Researcher: A lone arginine stands on a loop beside the strands of this site, on a DUF2147 domain-containing protein from Acidisoma. The binder is a nanobody, and both chains are numbered sequentially.

Target: MIGLASAAPLAQAGGTKTEVWSGAYHCAQGATGLTLTLLVQPDGGTVGLFEFYPVSANPAVPTGCFDMAGMMDRNHHLVLAPGAWRRRPDNYVTVGLTGDETAGDHLVGTIQGPGCTTFALTRQTTPTQPSACASVTS

Starting nanobody: QVQLQESGGGLVQAGGSLRLSCAASGNTFGRDNMGWYRQAPGKEREFVAAITSRGITFYADSVKGRFTISRDNAKNTVYLQMNSLKPEDTAVYYCASNDFDYWGQGTQVTVSS

Predicted structure:
């Protein structure tokens, strides 16, 4: 069905990619759900949204989200520093993260913050779950 | 196959507002991550704002607090509300699909002092 013209990617025009990663991280509050949404530019410059929420093992953790910025390098190493809150629960602080993408579908590393240790995320290729931190929901 | 058509540009005084629209034709819109970019004469195209299929928004630092991106999936349309416009915002504004690299033809925004 699709003609040969539709196979010509226009990657030369854009190159910016959206990535969504979901899993969990651990800090002083215990196991916490994490969805990391990244906008990765061709030069590796990255902005993102750190979205945290309760998991069944730790249902008392509140939902919150804050901006992130940093770099994803050509060796698939990611360094992100936190930015502004979009939704801040009482008495929470932002955290940074440093990690590595492996096999194209796992992102693992450490969280820089009080009482924090590790995170582990899996790439989400067709994310459909709504975000509590979206600015426009219908 | 996908066509993006921008509208809503024009001439406006500094401090004013404009709302740009980007209508998508074709059948890929509802799951696409969409963005706005701009290009002033003699400059490289720069990122302005993006909205993901989940409704998460991102903004360039130069427009944060003044511009708002939104989407209406029922109308296959993405909007850019531009407030507190400055002469530095003068550019051609392009709507784009970030993941499929489709671009509209652009709409001119001119902000006079």
């Amino acid at each position: 069905m699709i003609g040969l013209a539709s196979a010509a990617p226009l990657a030369q025009a854009g190159g910016t990619k959206t990535e969504v990663w979901s899993g969990a991280y651990h800090c002083a509050q215990g196991a916490t759900g994490l969805t990391l949404t990244l906008l990765v530019q061709p030069d590796g410059g990255t902005v993102g949204l750190f979205e945290f929420y309760p998991v069944s093992a730790n249902p008392a953790v509140p939902t919150g989200c804050f901006d992130m910025a940093g770099m994803m390098d050509r060796n698939h190493h990611l360094v992100l520093a936190p930015g502004a809150w979009r939704r801040r629960p009482d008495n929470y602080v932002t955290v940074g993260l440093t990690g590595d993408e492996t096999a194209g579908d796992h992102l693992v590393g450490t969280i820089q913050g009080p009482g924090c240790t590790t995170f582990a995320l899996t790439r989400q290729t067709t994310p459909t779950q709504p975000s509590a931190c979206a600015s426009v929901t219908s | 196959q996908v066509q993006l058509q921008e509208s809503g540009g024009g001439l406006v005084q500094a401090g004013g507002s404009l709302r740009l629209s980007c209508a998508a034709s074709g059948n890929t819109f509802g799951r696409d991550n969409m963005g706005w970019y701009r290009q002033a004469p003699g400059k490289e195209r720069e990122f302005v704002a993006a909205i993901t299929s989940r409704g998460i928004t991102f903004y360039a630092d130069s427009v944060k607090g003044r511009f708002t991106i939104s989407r209406d999936n029922a109308k296959n349309t993405v909007y850019l509300q531009m407030n507190s416009l400055k002469p530095e915002d003068t550019a051609v504004y392009y709507c784009a699909s970030n993941d499929f690299d489709y671009w509209g033809q652009g709409t001119q925004v001119t902000v006079s002092s």

Modeller: That arginine is the target's R86, near a strand surface bearing T18, T37, L39 and L49. All structures and binding effects here are computed and would need experimental confirmation.

Researcher: Suppose we introduce R54K into the starting nanobody. What happens to binding?

Modeller: Predicted binding decreases sharply. In CDR2, R54 forms a salt bridge with target E51, hydrogen-bonds to the Q129 backbone and rests against P127 and S131. Lysine yields no reliable pose, suggesting that positive charge alone cannot reproduce this network.

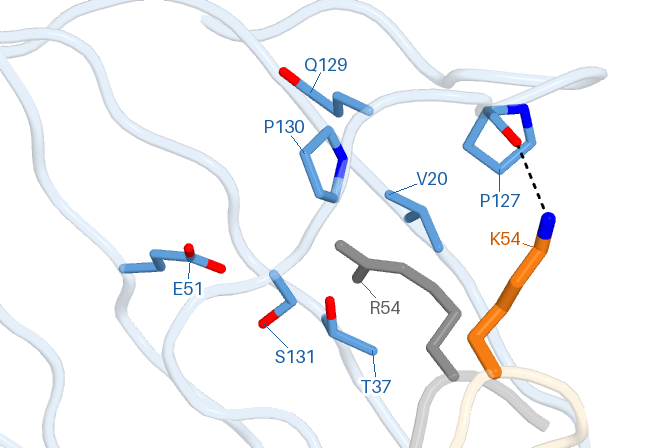
R54K near target E51, P127, Q129 and S131, with the old side chain gray, the new one orange and target residues blue. Throughout, dashed lines are the polar contacts of just the one model drawn; a bond that most other predictions lack is treated as absent in the text.

Researcher: Does D99T leave the target bound more firmly than the parent sequence does?

Modeller: No, less firmly in the prediction, with an uncertain pose. D99, in CDR3, only grazes target K17. Losing a negative charge near that lysine may matter, but so faint a contact explains little.

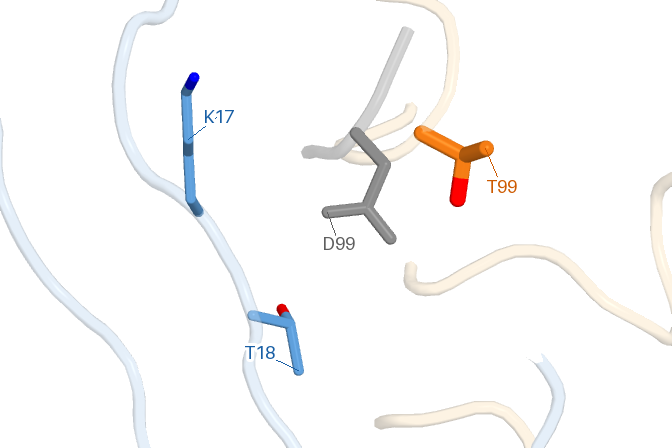
D99T laid onto the parent's pose, beside target K17 and T18.

Researcher: What happens to affinity with I56F?

Modeller: Predicted affinity falls steeply. I56, in CDR2, nestles against target T37, L49 and S131. Phenylalanine leaves the placement unresolved, probably because its ring needs more room.

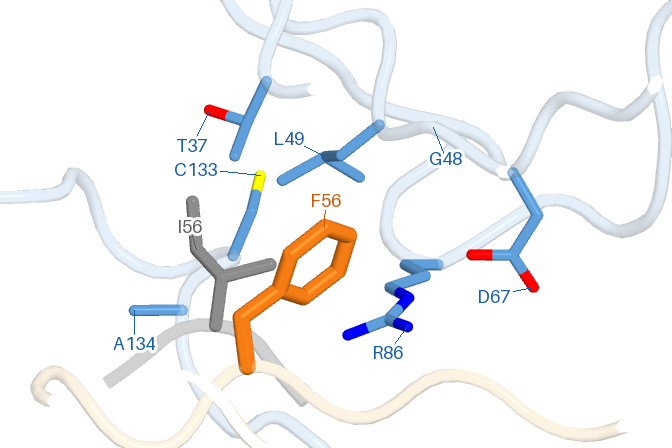
I56F with target T37, G48 and L49.

Researcher: How does T52H/G55F stack up against the parent sequence?

Modeller: Behind it in predicted binding, with no dependable pose. Of these CDR2 residues, T52 brushes target T18 and T37, while G55 makes a backbone hydrogen bond with S135. Their effects cannot be separated here.

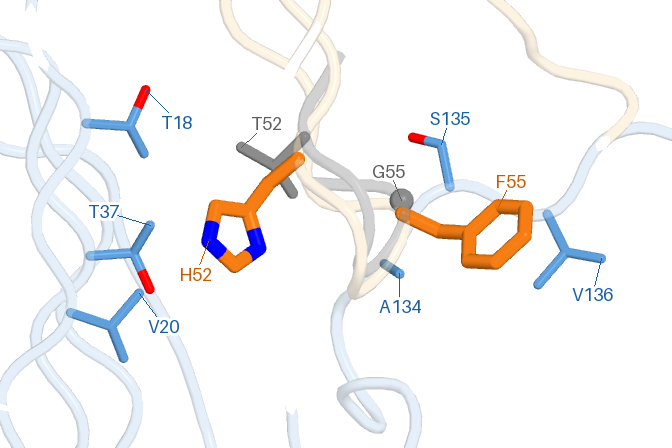
T52H/G55F near target T18, T37 and S135.

Researcher: If I56V were built, would it beat the parent sequence?

Modeller: Most likely, yes, by the prediction, and it becomes the new parent sequence. Valine keeps only the contact with target L49, and binder W103 leaves target A13, but binder R54 gains a backbone hydrogen bond with target S131. The smaller side chain may let CDR2 settle closer.

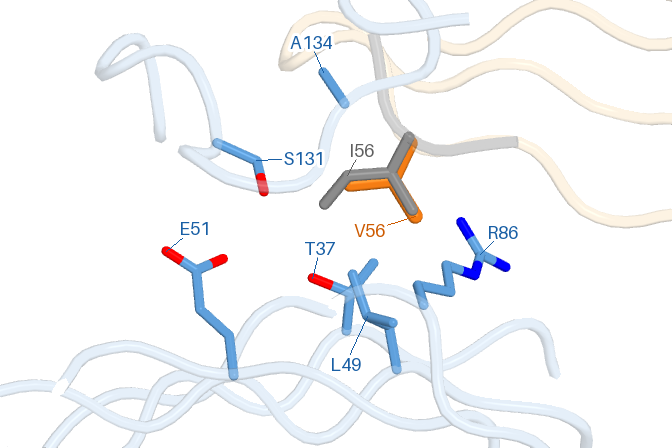
I56V with target T37, L49 and S131.

Researcher: In which direction does D99S push binding?

Modeller: Downward, as modelled. Aspartate lightly touches target T18, whereas serine holds no lasting contact, although binder F100 gains target T16. The carboxylate may help in ways these contacts miss.

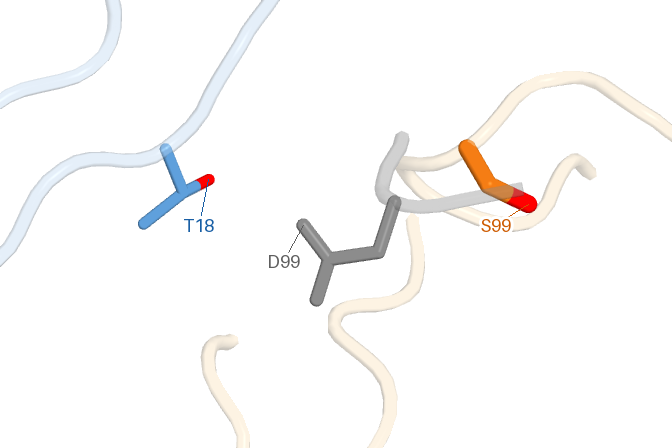
D99S beside target T18.

Researcher: Suppose we introduce T57I/F58W. What happens?

Modeller: Predicted binding decreases. Isoleucine keeps the hydrogen bond from the binder's backbone to target R86, and tryptophan covers target T37, L39, V47 and G48, as phenylalanine does. The pose shifts, and binder F100 picks up target T16 and L39. These contacts do not explain the loss.

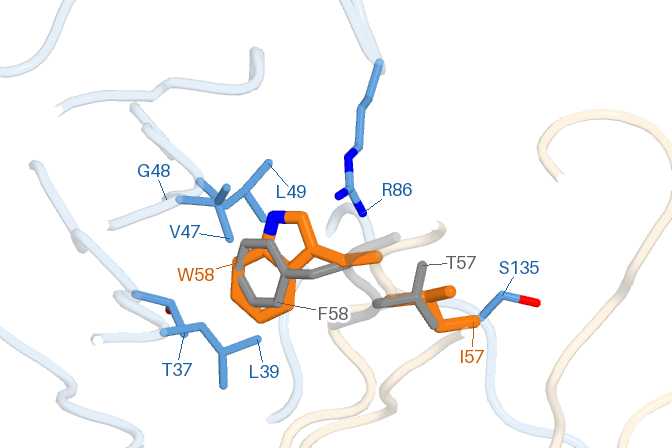
T57I/F58W with target T37, L39, V47, G48 and R86.

Researcher: Does N33E/G55F hold the target more firmly?

Modeller: No, about as firmly in the model, so the parent sequence stays. In CDR1, glutamate keeps asparagine's contact with target T18 and adds L39. Phenylalanine trades the backbone bond with target S135 for packing against P130, and binder W103 meets target Q12. Gains and losses may cancel.

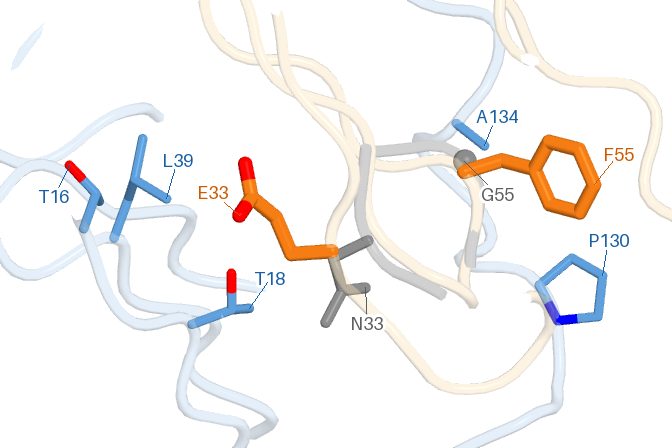
N33E/G55F with target T18, L39 and P130.

Researcher: What happens to affinity with V56Y/D101M?

Modeller: Computed affinity falls heavily, and no clear pose emerges. V56 sits against target L49, while D101, in CDR3, skims Q12, G14 and G15. Another ring at position 56 may crowd the site, but either substitution could be responsible.

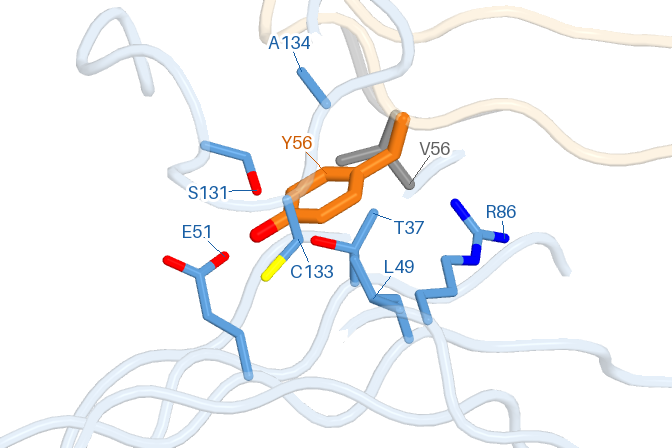
V56Y laid onto the parent's pose, near target T37 and L49.

Researcher: How does R54T/G55M stack up?

Modeller: Ahead in predicted binding, so this pair joins I56V in the parent sequence. Threonine gives up arginine's bonds to target T37, E51 and Q129, but lies along P127, T128 and Q129 and keeps the S131 backbone bond. Methionine loses glycine's bond with target S135 and only skims that loop. Elsewhere, binder T52 packs against target T18, and binder D99 hydrogen-bonds to the T18 backbone. The salt bridge appears dispensable in this combination, though neither substitution can take sole credit.

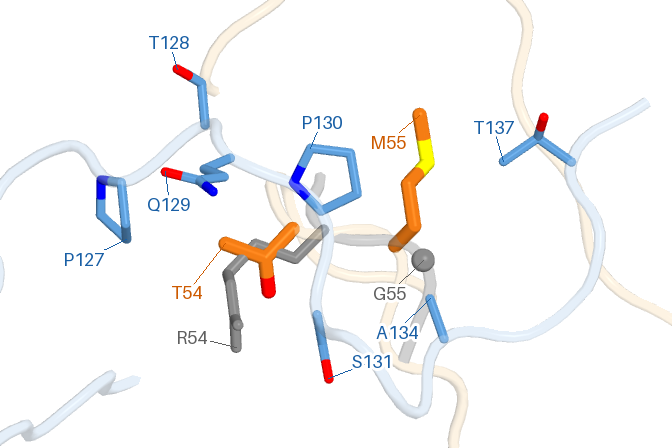
R54T/G55M along target P127, T128, Q129, P130 and S131.

Researcher: Would D101G beat that parent sequence?

Modeller: Probably not; it is predicted to fall far short. Aspartate merely grazes target A11, Q12 and G14, and glycine grazes A13 in a shifted pose. Such light contacts cannot account for the drop, but glycine may loosen CDR3.

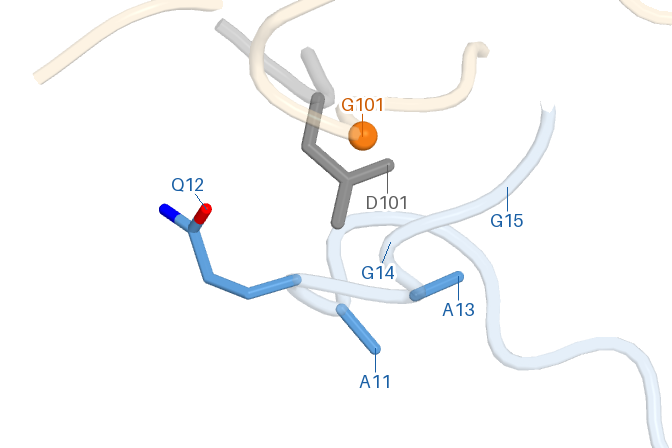
D101G near target A11, Q12, A13 and G14.

Researcher: In which direction does S53N/T54I push binding?

Modeller: Far downward, in the prediction. Asparagine loses serine's hydrogen bond to the target's P127 backbone. Isoleucine keeps the S131 bond and T128 contact but exchanges P127 and Q129 for V20. The pose moves, bringing binder R31 onto target P127 and pulling binder T52 and D99 off target T18. This turn may fit best with small polar residues.

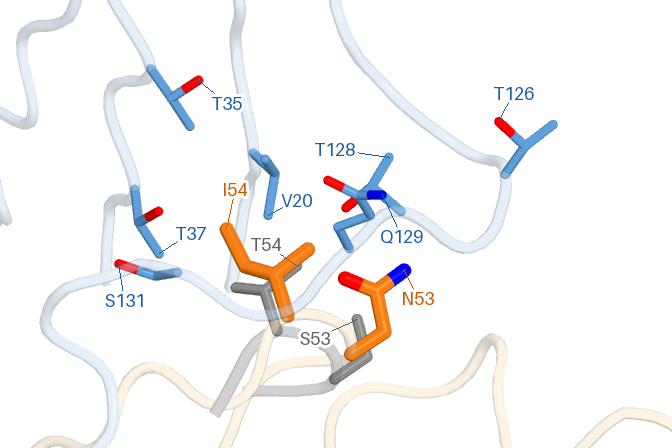
S53N/T54I with target V20, T126, T128 and S131.

Researcher: Suppose we introduce T57W/D99S. What follows?

Modeller: Predicted binding decreases greatly. Tryptophan retains the backbone bond to target R86 and also leans against it, while binder M55 gains target A134. But the pose shifts, serine lacks aspartate's bond to target T18, and binder T52 loses T18 too. D99S is also unfavorable alone in an earlier parent, so tryptophan's share is unclear.

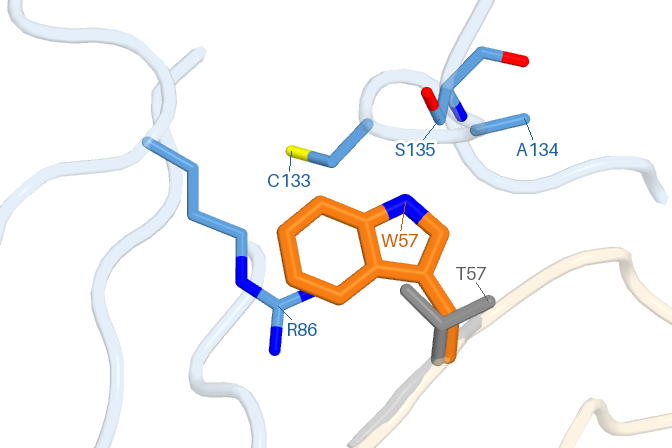
T57W beside target R86, A134 and S135.

Researcher: Does N33I/D101E bind more firmly?

Modeller: No, much less firmly as modelled, without a trustworthy pose. In the parent sequence, N33 rests on target T18, and D101 brushes A11, Q12 and G14. Either lost polarity at 33 or added length at 101 could be the cause.

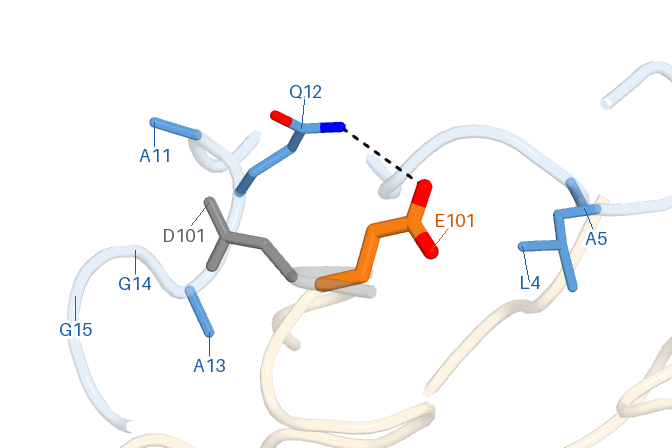
D101E near target A11, Q12 and G14.

Researcher: What happens to affinity with D99K?

Modeller: Predicted affinity plunges, and the pose is unresolved. Lysine removes the carboxylate from a residue bonded to the target's T18 backbone and may put positive charge near target K17.

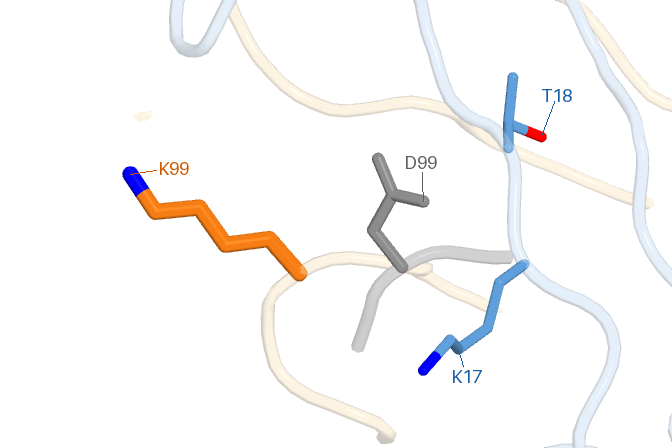
D99K beside target K17 and T18.

Researcher: How does D99Y stack up?

Modeller: Far behind in computed binding, with no convincing placement. A bulky, neutral ring replaces the aspartate bonded to target T18. With threonine, serine and lysine also losing, the position seems to need a short acidic side chain.

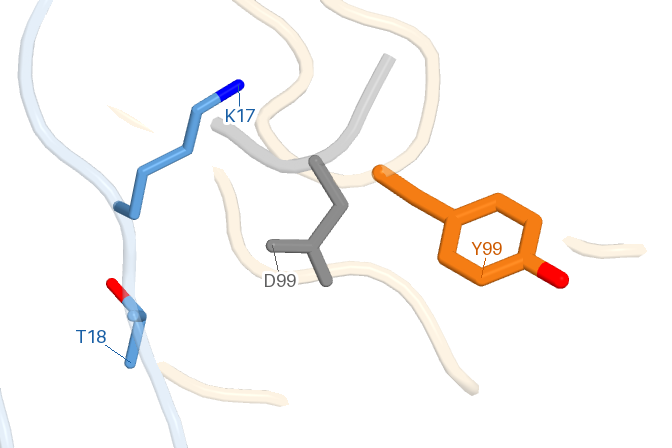
D99Y beside target K17 and T18.

Researcher: Would T52F beat the parent sequence?

Modeller: Most likely, yes, by a wide predicted margin, and it is carried forward. Threonine packs only against target T18, whereas phenylalanine spans T18, V20 and T37, although binder T54 loses target Q129. The ring probably buries the methyl groups of these strand residues. Histidine's earlier loss comes with G55F in a different parent, so it is no direct comparison.

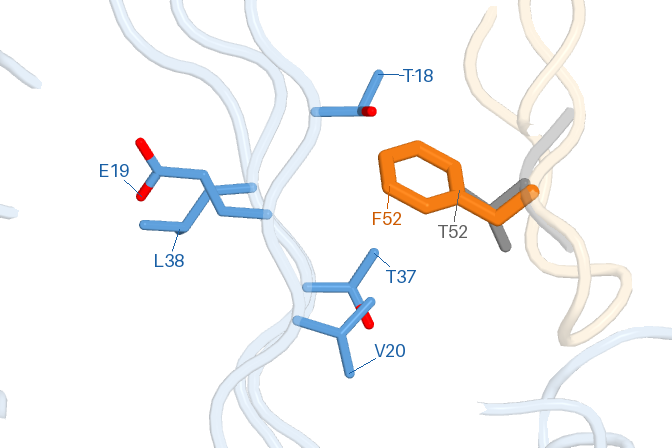
T52F against target T18, V20 and T37.

Researcher: Which design is best overall?

Modeller: T52F/R54T/G55M/I56V has a confidently modelled interface and far better predicted binding than the start: QVQLQESGGGLVQAGGSLRLSCAASGNTFGRDNMGWYRQAPGKEREFVAAIFSTMVTFYADSVKGRFTISRDNAKNTVYLQMNSLKPEDTAVYYCASNDFDYWGQGTQVTVSS

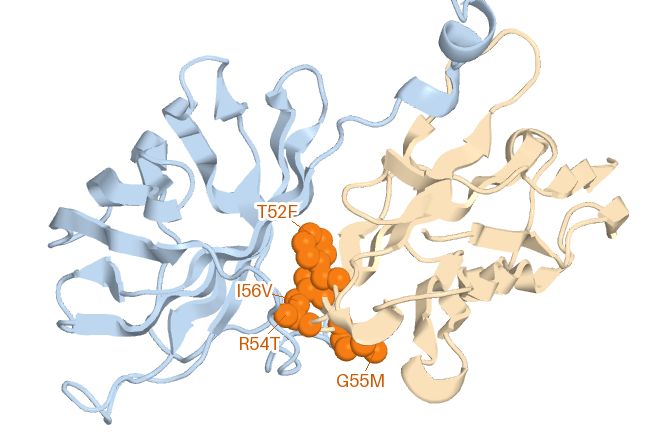
The final complex, with the target pale blue, the binder pale orange and the substituted side chains as orange spheres.

Researcher: What does this target want from a binder?

Modeller: The predictions favor nonpolar cover for its strands: phenylalanine at binder position 52 over target T18, V20 and T37, compact valine at 56 against T37 and L49, and F58 over T37, V47, G48 and L49. Binder F47, A50 and F100 cover target L39.

Around that core, they favor small polar residues at binder positions 53 and 54, bonding to the target backbone at P127 and S131, while the backbone of binder T57 holds target R86. Binder N33 and D99 hydrogen-bond to target T18. Position 55 accepts more bulk.

They disfavor rings at 56, lysine at 54, enlarging 53 and 54 together, and every tested replacement of D99. D101 also seems worth keeping, despite its faint contacts.